The target was a sigma factor from Paenibacillus, possibly a single domain of it.

Target sequence: MITTNVSSFNPDTLNHIFNFILRGVNEEDREDVKQDSIVQILTAIHKGNIKKDISTFSHTVIKRSVVDYYT

Starting nanobody, numbered sequentially along the chain: QVQLVESGGGLVQAGDSLRLSCAASGRTSSIKLMAWFRQAPGKEREFVAAILTSGDLTYYADSVRGRFTISKDNAKNTVNLRMNSLKSEDTAIYYCAASSDLYAIFYNRAESYDYWGQGTQVTVSS

Predicted structure:
């Protein structure tokens, strides 16, 4: 188990991940999907559930949030 | 179009407790994150604590973790900061801040917040 807090997230790196993944999402939905993703990331930080490096974890969560938004 | 008004500041002794409140009014439905910042004389505003307006997630600066508690009352559109075990180093003007973008939490910087209150002075004498 890796102890991770908010300060461990490089916001510029995280922004690049969002920009990359959200290109496949309708423009009108991107902000909502982004905010949903951030809730999931913050929830995982709170629960201590981040077991991979932060970049891999962020990709997984953001892609999952896209799928969840449309289902 | 969001107004934030802080209250509850004052002069206390080291070891005392104090509760700050921040009332939000106006078009508050877009607000996703509320936070407290503080500014000591000669220093930049520093992050203290934040709370999401949905759910119960909270975040704290290391210097206040375990001593301060942020909470909210959604019915009143208020956010509170309960400050226990106050130290002289906690002396500052405390500002309520709000953002419509949860991303602000990752920057821990004043520039990422959209709305600000006027501040309330907290003075802790030793």

All structures and binding outcomes described here were computational predictions, and none came from an assay.

The first design carried L52P/Y59F in CDR2. Leu52 had packed on the target's Leu42, while Tyr59 touched the target's Val6 and Leu42 and hydrogen-bonded to the Leu42 backbone. Compared with the starting nanobody, which served as the template, the pair produced looser predicted binding. Pro52 made no stable contact, Phe59 kept the packing without the hydrogen bond, and the binder's Ile105 left Val6. Either mutation could have been responsible, and neither was kept.

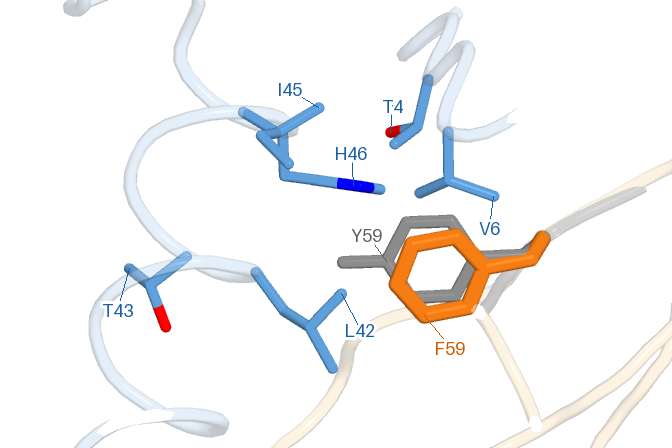
Y59F near the target's Val6, Leu42 and His46, with the old side chain gray, the new one orange and target residues blue. Throughout, dashed lines are the polar contacts of just the one model drawn; the discussion ignores those that don't recur across predictions.

G55P replaced a CDR2 glycine that had no lasting contact with the target. With this mutation, binding was predicted to be better. Pro55 packed on the target's Val39, so the gain probably came from an added nonpolar contact, perhaps helped by a stiffer loop. This design became the template.

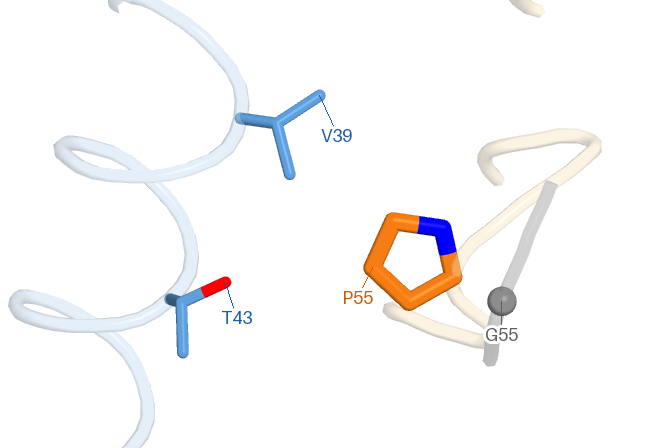
G55P beside the target's Val39 and Thr43.

L52H changed the leucine resting on the target's Leu42. Here the mutation lowered predicted binding, and it was dropped. His52 only grazed Leu42. The binder's Thr58 and Tyr59 gained contacts with the target's His46, but its Pro55, Tyr103 and Phe106 lost packing on Val39, Asn15 and Ile38, respectively. The more polar ring seemed a poor substitute for leucine against an aliphatic partner.

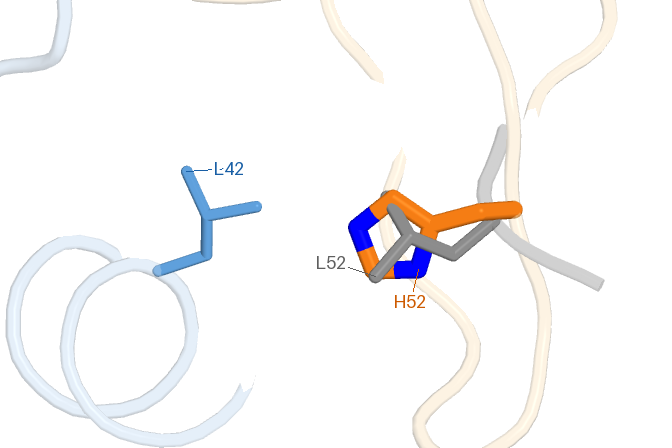
L52H next to the target's Leu42.

P55W/F106L altered the proline on the target's Val39 and the CDR3 phenylalanine that lay among the target's Val6, Phe9, Leu14, Ile38, Ile41 and Leu42. The variant was predicted to reduce affinity greatly and was rejected. No reliable complex was obtained, so contacts could not show whether added bulk at 55 or lost bulk at 106 mattered more.

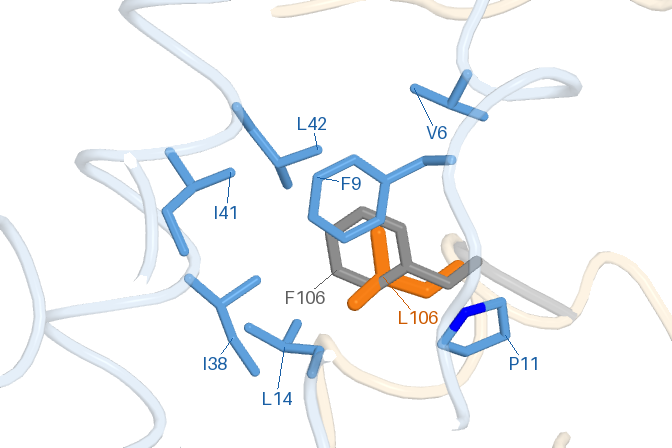
F106L among the target's Val6, Phe9, Leu14, Ile38, Ile41 and Leu42.

Y103R/F106L paired the same replacement of Phe106 with a second CDR3 mutation. Tyr103 had packed on the target's Pro11, Leu14, Asn15, Phe18, Lys34 and Ile38, with backbone hydrogen bonds at Pro11 and Asn15. Modelled binding was looser than the template's, which stood. Arg103 hydrogen-bonded to Asn15 and formed a salt bridge with the target's Glu31, but sat near the like charge of Lys34 and packed only on Ile38. Leu106 merely brushed its hydrophobic surroundings, and the binder's Leu52 left Leu42. The new polar contacts apparently could not repay the lost packing.

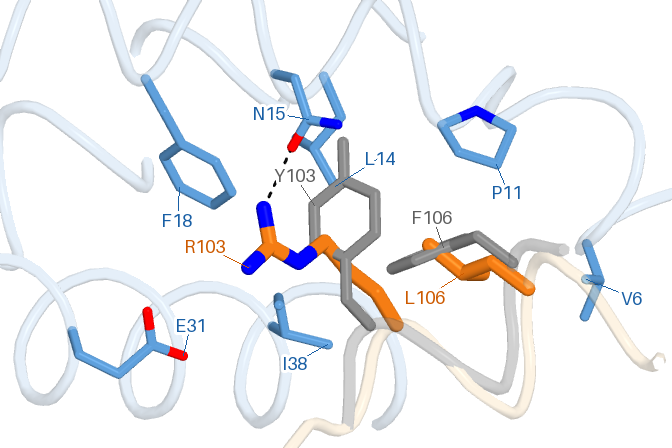
Y103R/F106L with the target's Val6, Leu14, Phe18, Glu31 and Ile38.

K32R/Y103F changed a CDR1 lysine lying against the target's Gln35 and removed the hydrogen-bonding hydroxyl of Tyr103. Binding was expected to be better, and both mutations entered the template. Arg32 stayed on Gln35 and added a salt bridge to the target's Asp32, while Phe103 preserved all the tyrosine's packing. The credit could not be divided, but the ring appeared to matter more than the hydroxyl in this largely nonpolar site.

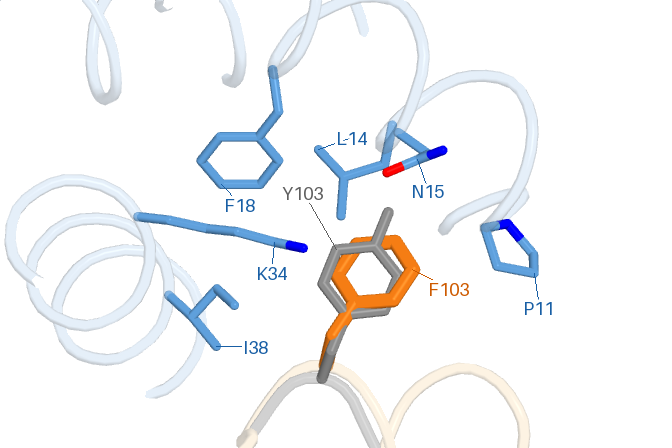
Y103F against the target's Pro11, Leu14, Asn15, Phe18, Lys34 and Ile38.

D101Q/F106L combined leucine at the hydrophobic Phe106 site with a change to Asp101 in CDR3, which hydrogen-bonded to the target's Gln35 and lay near the like-charged Glu31. Here predicted binding fell sharply, and the pair was discarded. Gln101 kept the hydrogen bond without the repulsion, but Leu106 packed only on the target's Pro11. The binder's Ser100 and Tyr107 gained hydrogen bonds, while its Arg32 and Phe103 lost some packing. Emptying the hydrophobic site was the likelier cause, though it was not isolated.

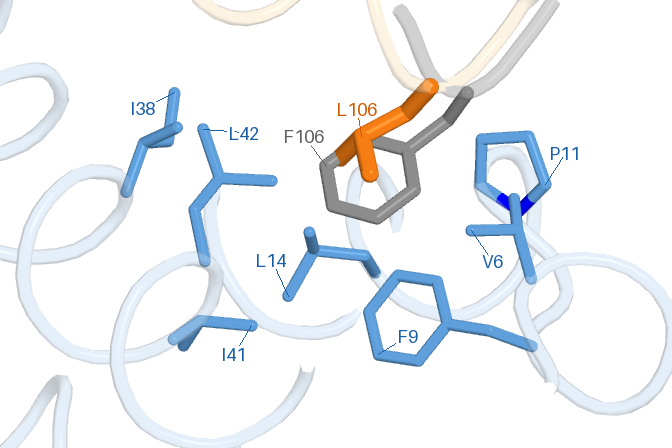
F106L with the target's Val6, Phe9, Pro11, Leu14, Ile38 and Leu42.

S54I replaced a CDR2 serine in only glancing contact with the target's Val39. The mutation was predicted to be affinity-neutral and was not adopted. Ile54 came no more firmly against Val39, suggesting that the position lay too far out for added hydrophobicity to help.

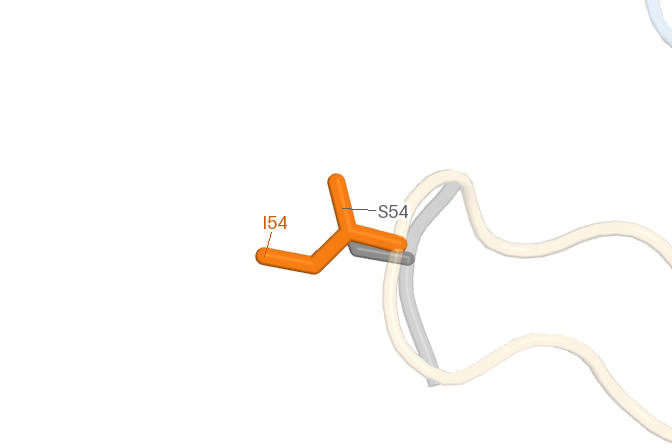
S54I, with no target residue close enough to be drawn.

L102M/F106E changed Phe106 in its nonpolar site and Leu102 in CDR3, which packed on the target's Ile38 and hydrogen-bonded through its backbone to Gln35. Relative to the template, the pair produced far looser predicted binding and was set aside. The complex could not be modelled with confidence. Burying a carboxylate among hydrophobic side chains is costly, which made Glu106 the more plausible cause.

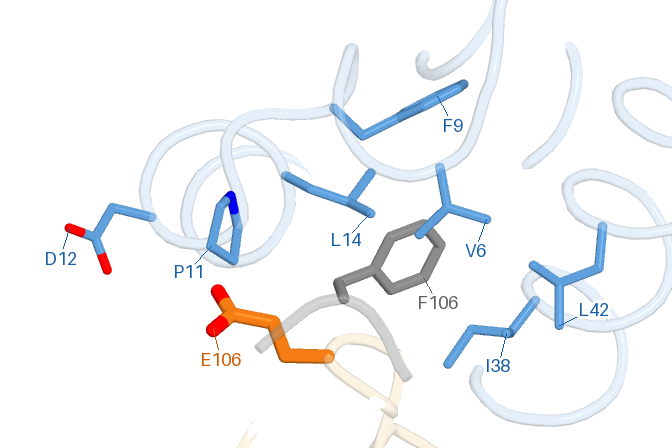
F106E laid onto the template's pose, near the target's Val6, Phe9, Leu14, Ile38 and Leu42.

F103R/Y107Q replaced the ring spanning the target's Pro11, Leu14, Asn15, Phe18, Lys34 and Ile38, along with a CDR3 tyrosine resting on Pro11. Binding was predicted to be poorer, so the template was unchanged. Gln107 still touched Pro11, as the binder's Phe106 now did too. Arg103 again bonded to the target's Asn15 and Glu31, approached the positive Lys34 and retained packing only on Ile38. The repeated pattern suggested that a salt bridge was no replacement for broad ring contact.

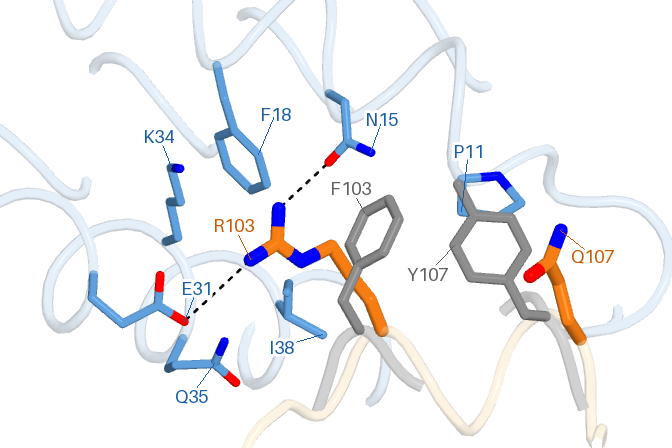
F103R/Y107Q with the target's Pro11, Asn15, Glu31, Lys34 and Ile38.

L57Q/F106W enlarged the ring at 106 and changed a CDR2 leucine that packed on the target's Leu42 and His46. Here the mutations lowered predicted binding greatly and were not retained. Gln57 hydrogen-bonded to the target's Thr43 and stayed on His46 but left Leu42. Trp106 bonded to the backbone of the target's Val6 and Phe9, yet no longer reached Leu14 or Ile41. The binder's Leu102 gained a contact, while its Pro55, Tyr59 and Ile105 lost some. The indole may have fitted too poorly to seat deeply, although Gln57 could also have contributed.

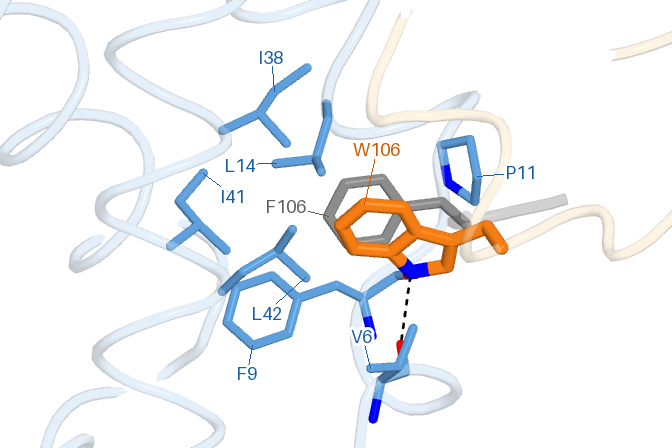
F106W among the target's Val6, Phe9, Pro11, Leu14, Ile41 and Leu42.

Y59F/Y107W changed two tyrosines. In this template, Tyr59 packed on the target's Val6 and Leu42 without its original hydrogen bond, and Tyr107 lay on Pro11. The variant was predicted to enhance affinity and became the template. Phe59 extended its packing to the target's His46, and the larger Trp107 covered Asp12 as well as Pro11. Either gain in surface might have helped. The result also pointed to L52P as the more likely liability in the first design, though the backgrounds differed.

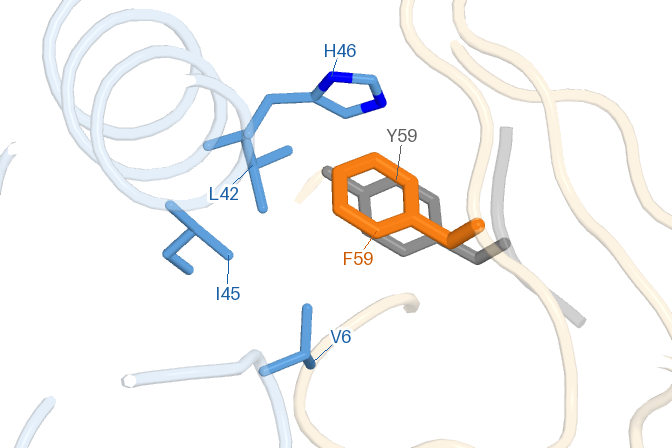
Y59F beside the target's Val6, Leu42, Ile45 and His46.

F59Y/D101R restored the hydroxyl to the ring on the target's Val6, Leu42 and His46, and reversed the charge of the aspartate bonded to the target's Gln35. The pair gave far looser computed binding than the template and was rejected. No dependable binding mode emerged. Since earlier designs had accommodated Tyr59, suspicion fell on Arg101, whose length or proximity to the target's Lys34 may have outweighed any attraction to Glu31.

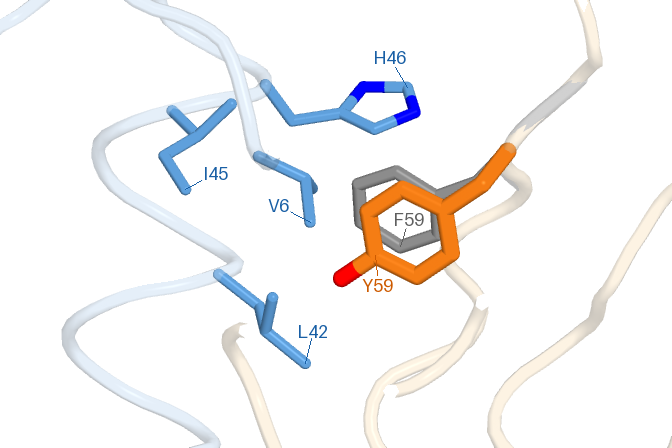
F59Y laid onto the template's pose, near the target's Val6, Leu42, Ile45 and His46.

F103L/I105V shrank two CDR3 side chains: the broadly packed Phe103 and Ile105, which touched the target's Val6 and Leu42. Binding was expected to be poorer, and neither mutation was carried forward. Val105 kept both partners, whereas Leu103 held only the target's Leu14 and Ile38. Salt bridges appeared from the binder's Arg32 to Asp32 and from its Asp101 to Lys34, and Phe106 reached Pro11, but these seemingly did not offset the missing ring.

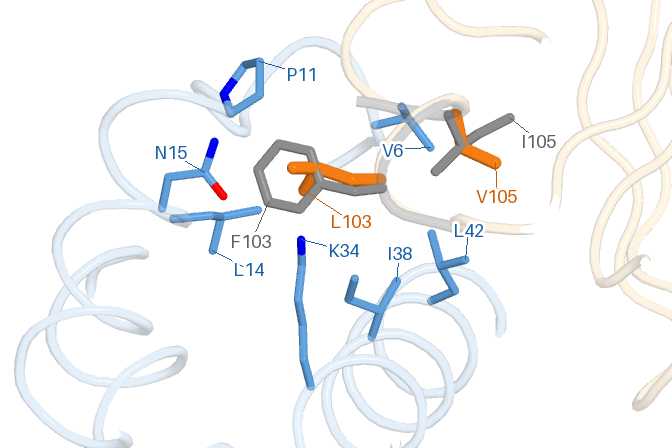
F103L/I105V with the target's Val6, Pro11, Leu14, Ile38 and Leu42.

S100T/L102E changed a CDR3 serine that skimmed the target's Gln35 and the leucine packed on the target's Ile38. Here modelled binding dropped steeply, and the template stood. The prediction gave no trustworthy arrangement of the two chains. Glu102 was the more drastic change, since it would have put a negative charge against Ile38, on a helix already bearing Glu31 and Asp32.

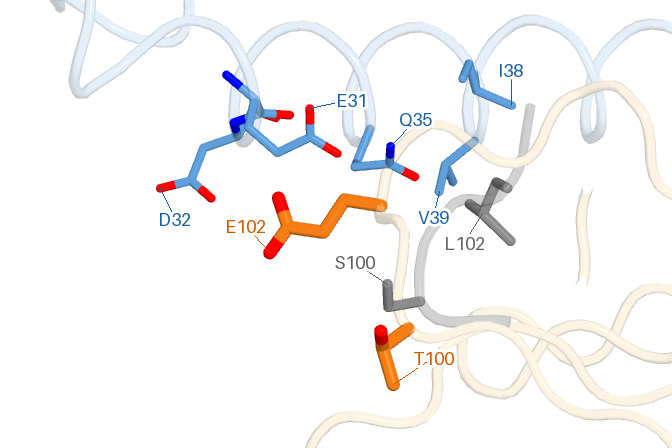
S100T/L102E laid onto the template's pose, near the target's Glu31, Asp32, Gln35, Ile38 and Val39.

I105P replaced the isoleucine on the target's Val6 and Leu42. This mutation alone was predicted to reduce affinity severely and was discarded. No confident complex formed in the model. Because valine had preserved the contacts here, proline's constrained backbone and missing amide hydrogen were plausible causes, perhaps distorting the loop that presented the binder's Phe103 and Phe106.

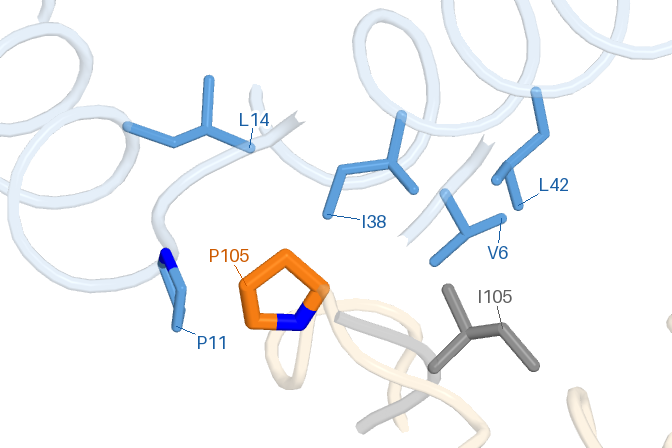
I105P laid onto the template's pose, near the target's Val6, Pro11, Leu14, Ile38 and Leu42.

L57F/D101Y put aromatic rings in place of Leu57, then packed on the target's Leu42, Thr43 and His46, and Asp101, the partner of the target's Gln35. Predicted binding was far looser than the template's, and the pair was dropped. The binder's placement was uncertain, so crowding at either position remained only a conjecture.

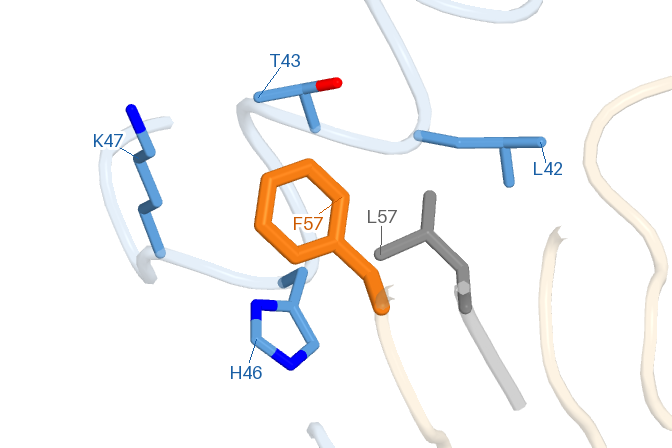
L57F beside the target's Leu42, Thr43, His46 and Lys47.

L57F/W107F combined the same replacement of Leu57 with a smaller ring in place of the tryptophan on the target's Pro11 and Asp12. Binding was expected to be much poorer, and the template was retained. Phe57 kept the leucine's partners, and Phe107 lost only Asp12. These contacts did not explain so large a decline, although L57F had now appeared in two strongly disfavored designs.

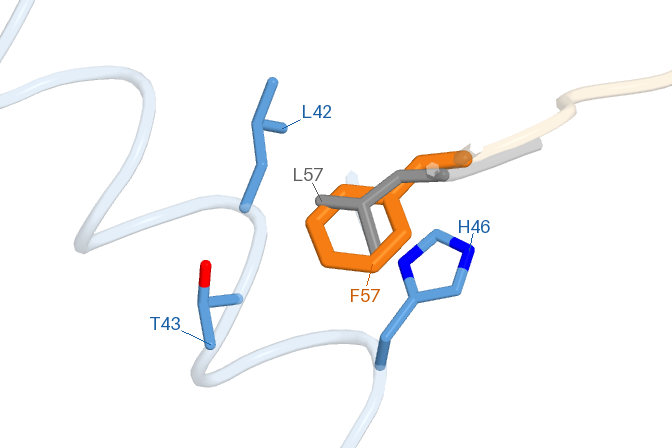
L57F against the target's Leu42, Thr43 and His46.

D101A/F106N removed the side chain bonded to the target's Gln35 and replaced the ring in the hydrophobic site with a small amide. Here the mutations greatly lowered predicted binding and were rejected. No credible complex was found. Asn106 would probably have left the site underfilled and its own polar groups unsatisfied, while Ala101 could not have made the aspartate's hydrogen bond.

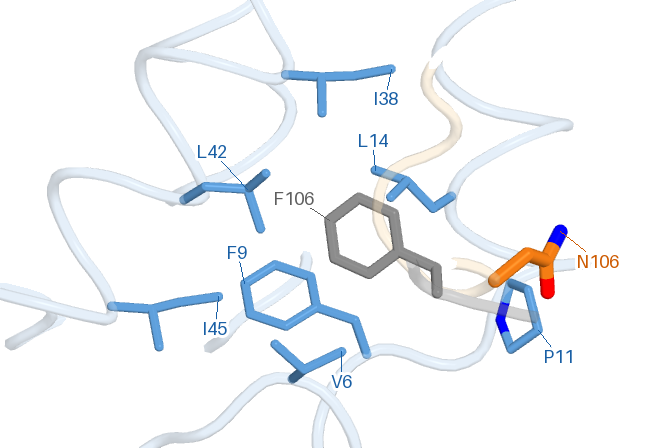
F106N laid onto the template's pose, among the target's Val6, Phe9, Leu14, Ile38 and Leu42.

The best design overall was therefore the template reached with Y59F/Y107W, carrying K32R/G55P/Y59F/Y103F/Y107W in total. Its interface was modelled with confidence, and it was predicted to bind far better than the starting nanobody.

Final sequence: QVQLVESGGGLVQAGDSLRLSCAASGRTSSIRLMAWFRQAPGKEREFVAAILTSPDLTFYADSVRGRFTISKDNAKNTVNLRMNSLKSEDTAIYYCAASSDLFAIFWNRAESYDYWGQGTQVTVSS

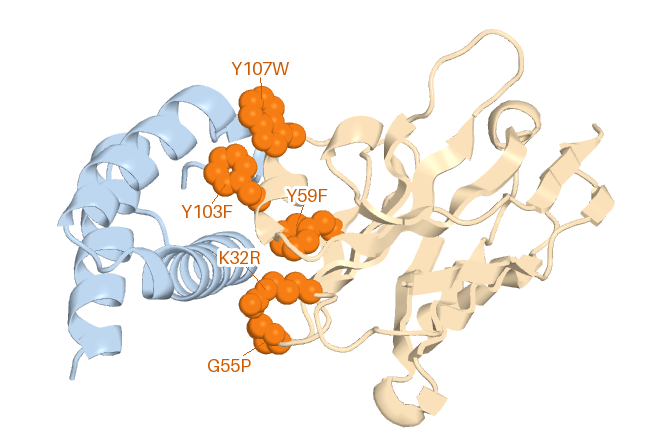
The whole final complex, with the target pale blue, the binder pale orange and side chains differing from the start as orange spheres.

The predictions favored a binder that covered the target's mostly helical, hydrophobic face with well-fitted nonpolar side chains. CDR3 supplied the core: Phe106 among the target's Val6, Phe9, Leu14, Ile38, Ile41 and Leu42, and Phe103 across Pro11, Leu14, Asn15, Phe18, Lys34 and Ile38. Every design that replaced Phe106 or removed the ring at 103 was predicted to bind worse, though each also carried another mutation. Around this core, the models favored aliphatic Leu102 and Ile105 and a large ring at 107 over the target's Pro11 and Asp12.

In CDR2, the predictions favored leucines at 52 and 57 on the target's Leu42, proline at 55 on Val39, and phenylalanine at 59 reaching Val6, Leu42 and His46. At the polar edge, they favored the binder's Arg32 and Asp101 against the target's Gln35, although the Arg32 salt bridge came and went and was absent from the final model. They disfavored charged or small polar residues at 102, 103 and 106, proline at 105, and extra bulk at 57, 101 or 106, with only the proline tested alone. New hydrogen bonds and salt bridges did not rescue predicted binding when the core packing was lost.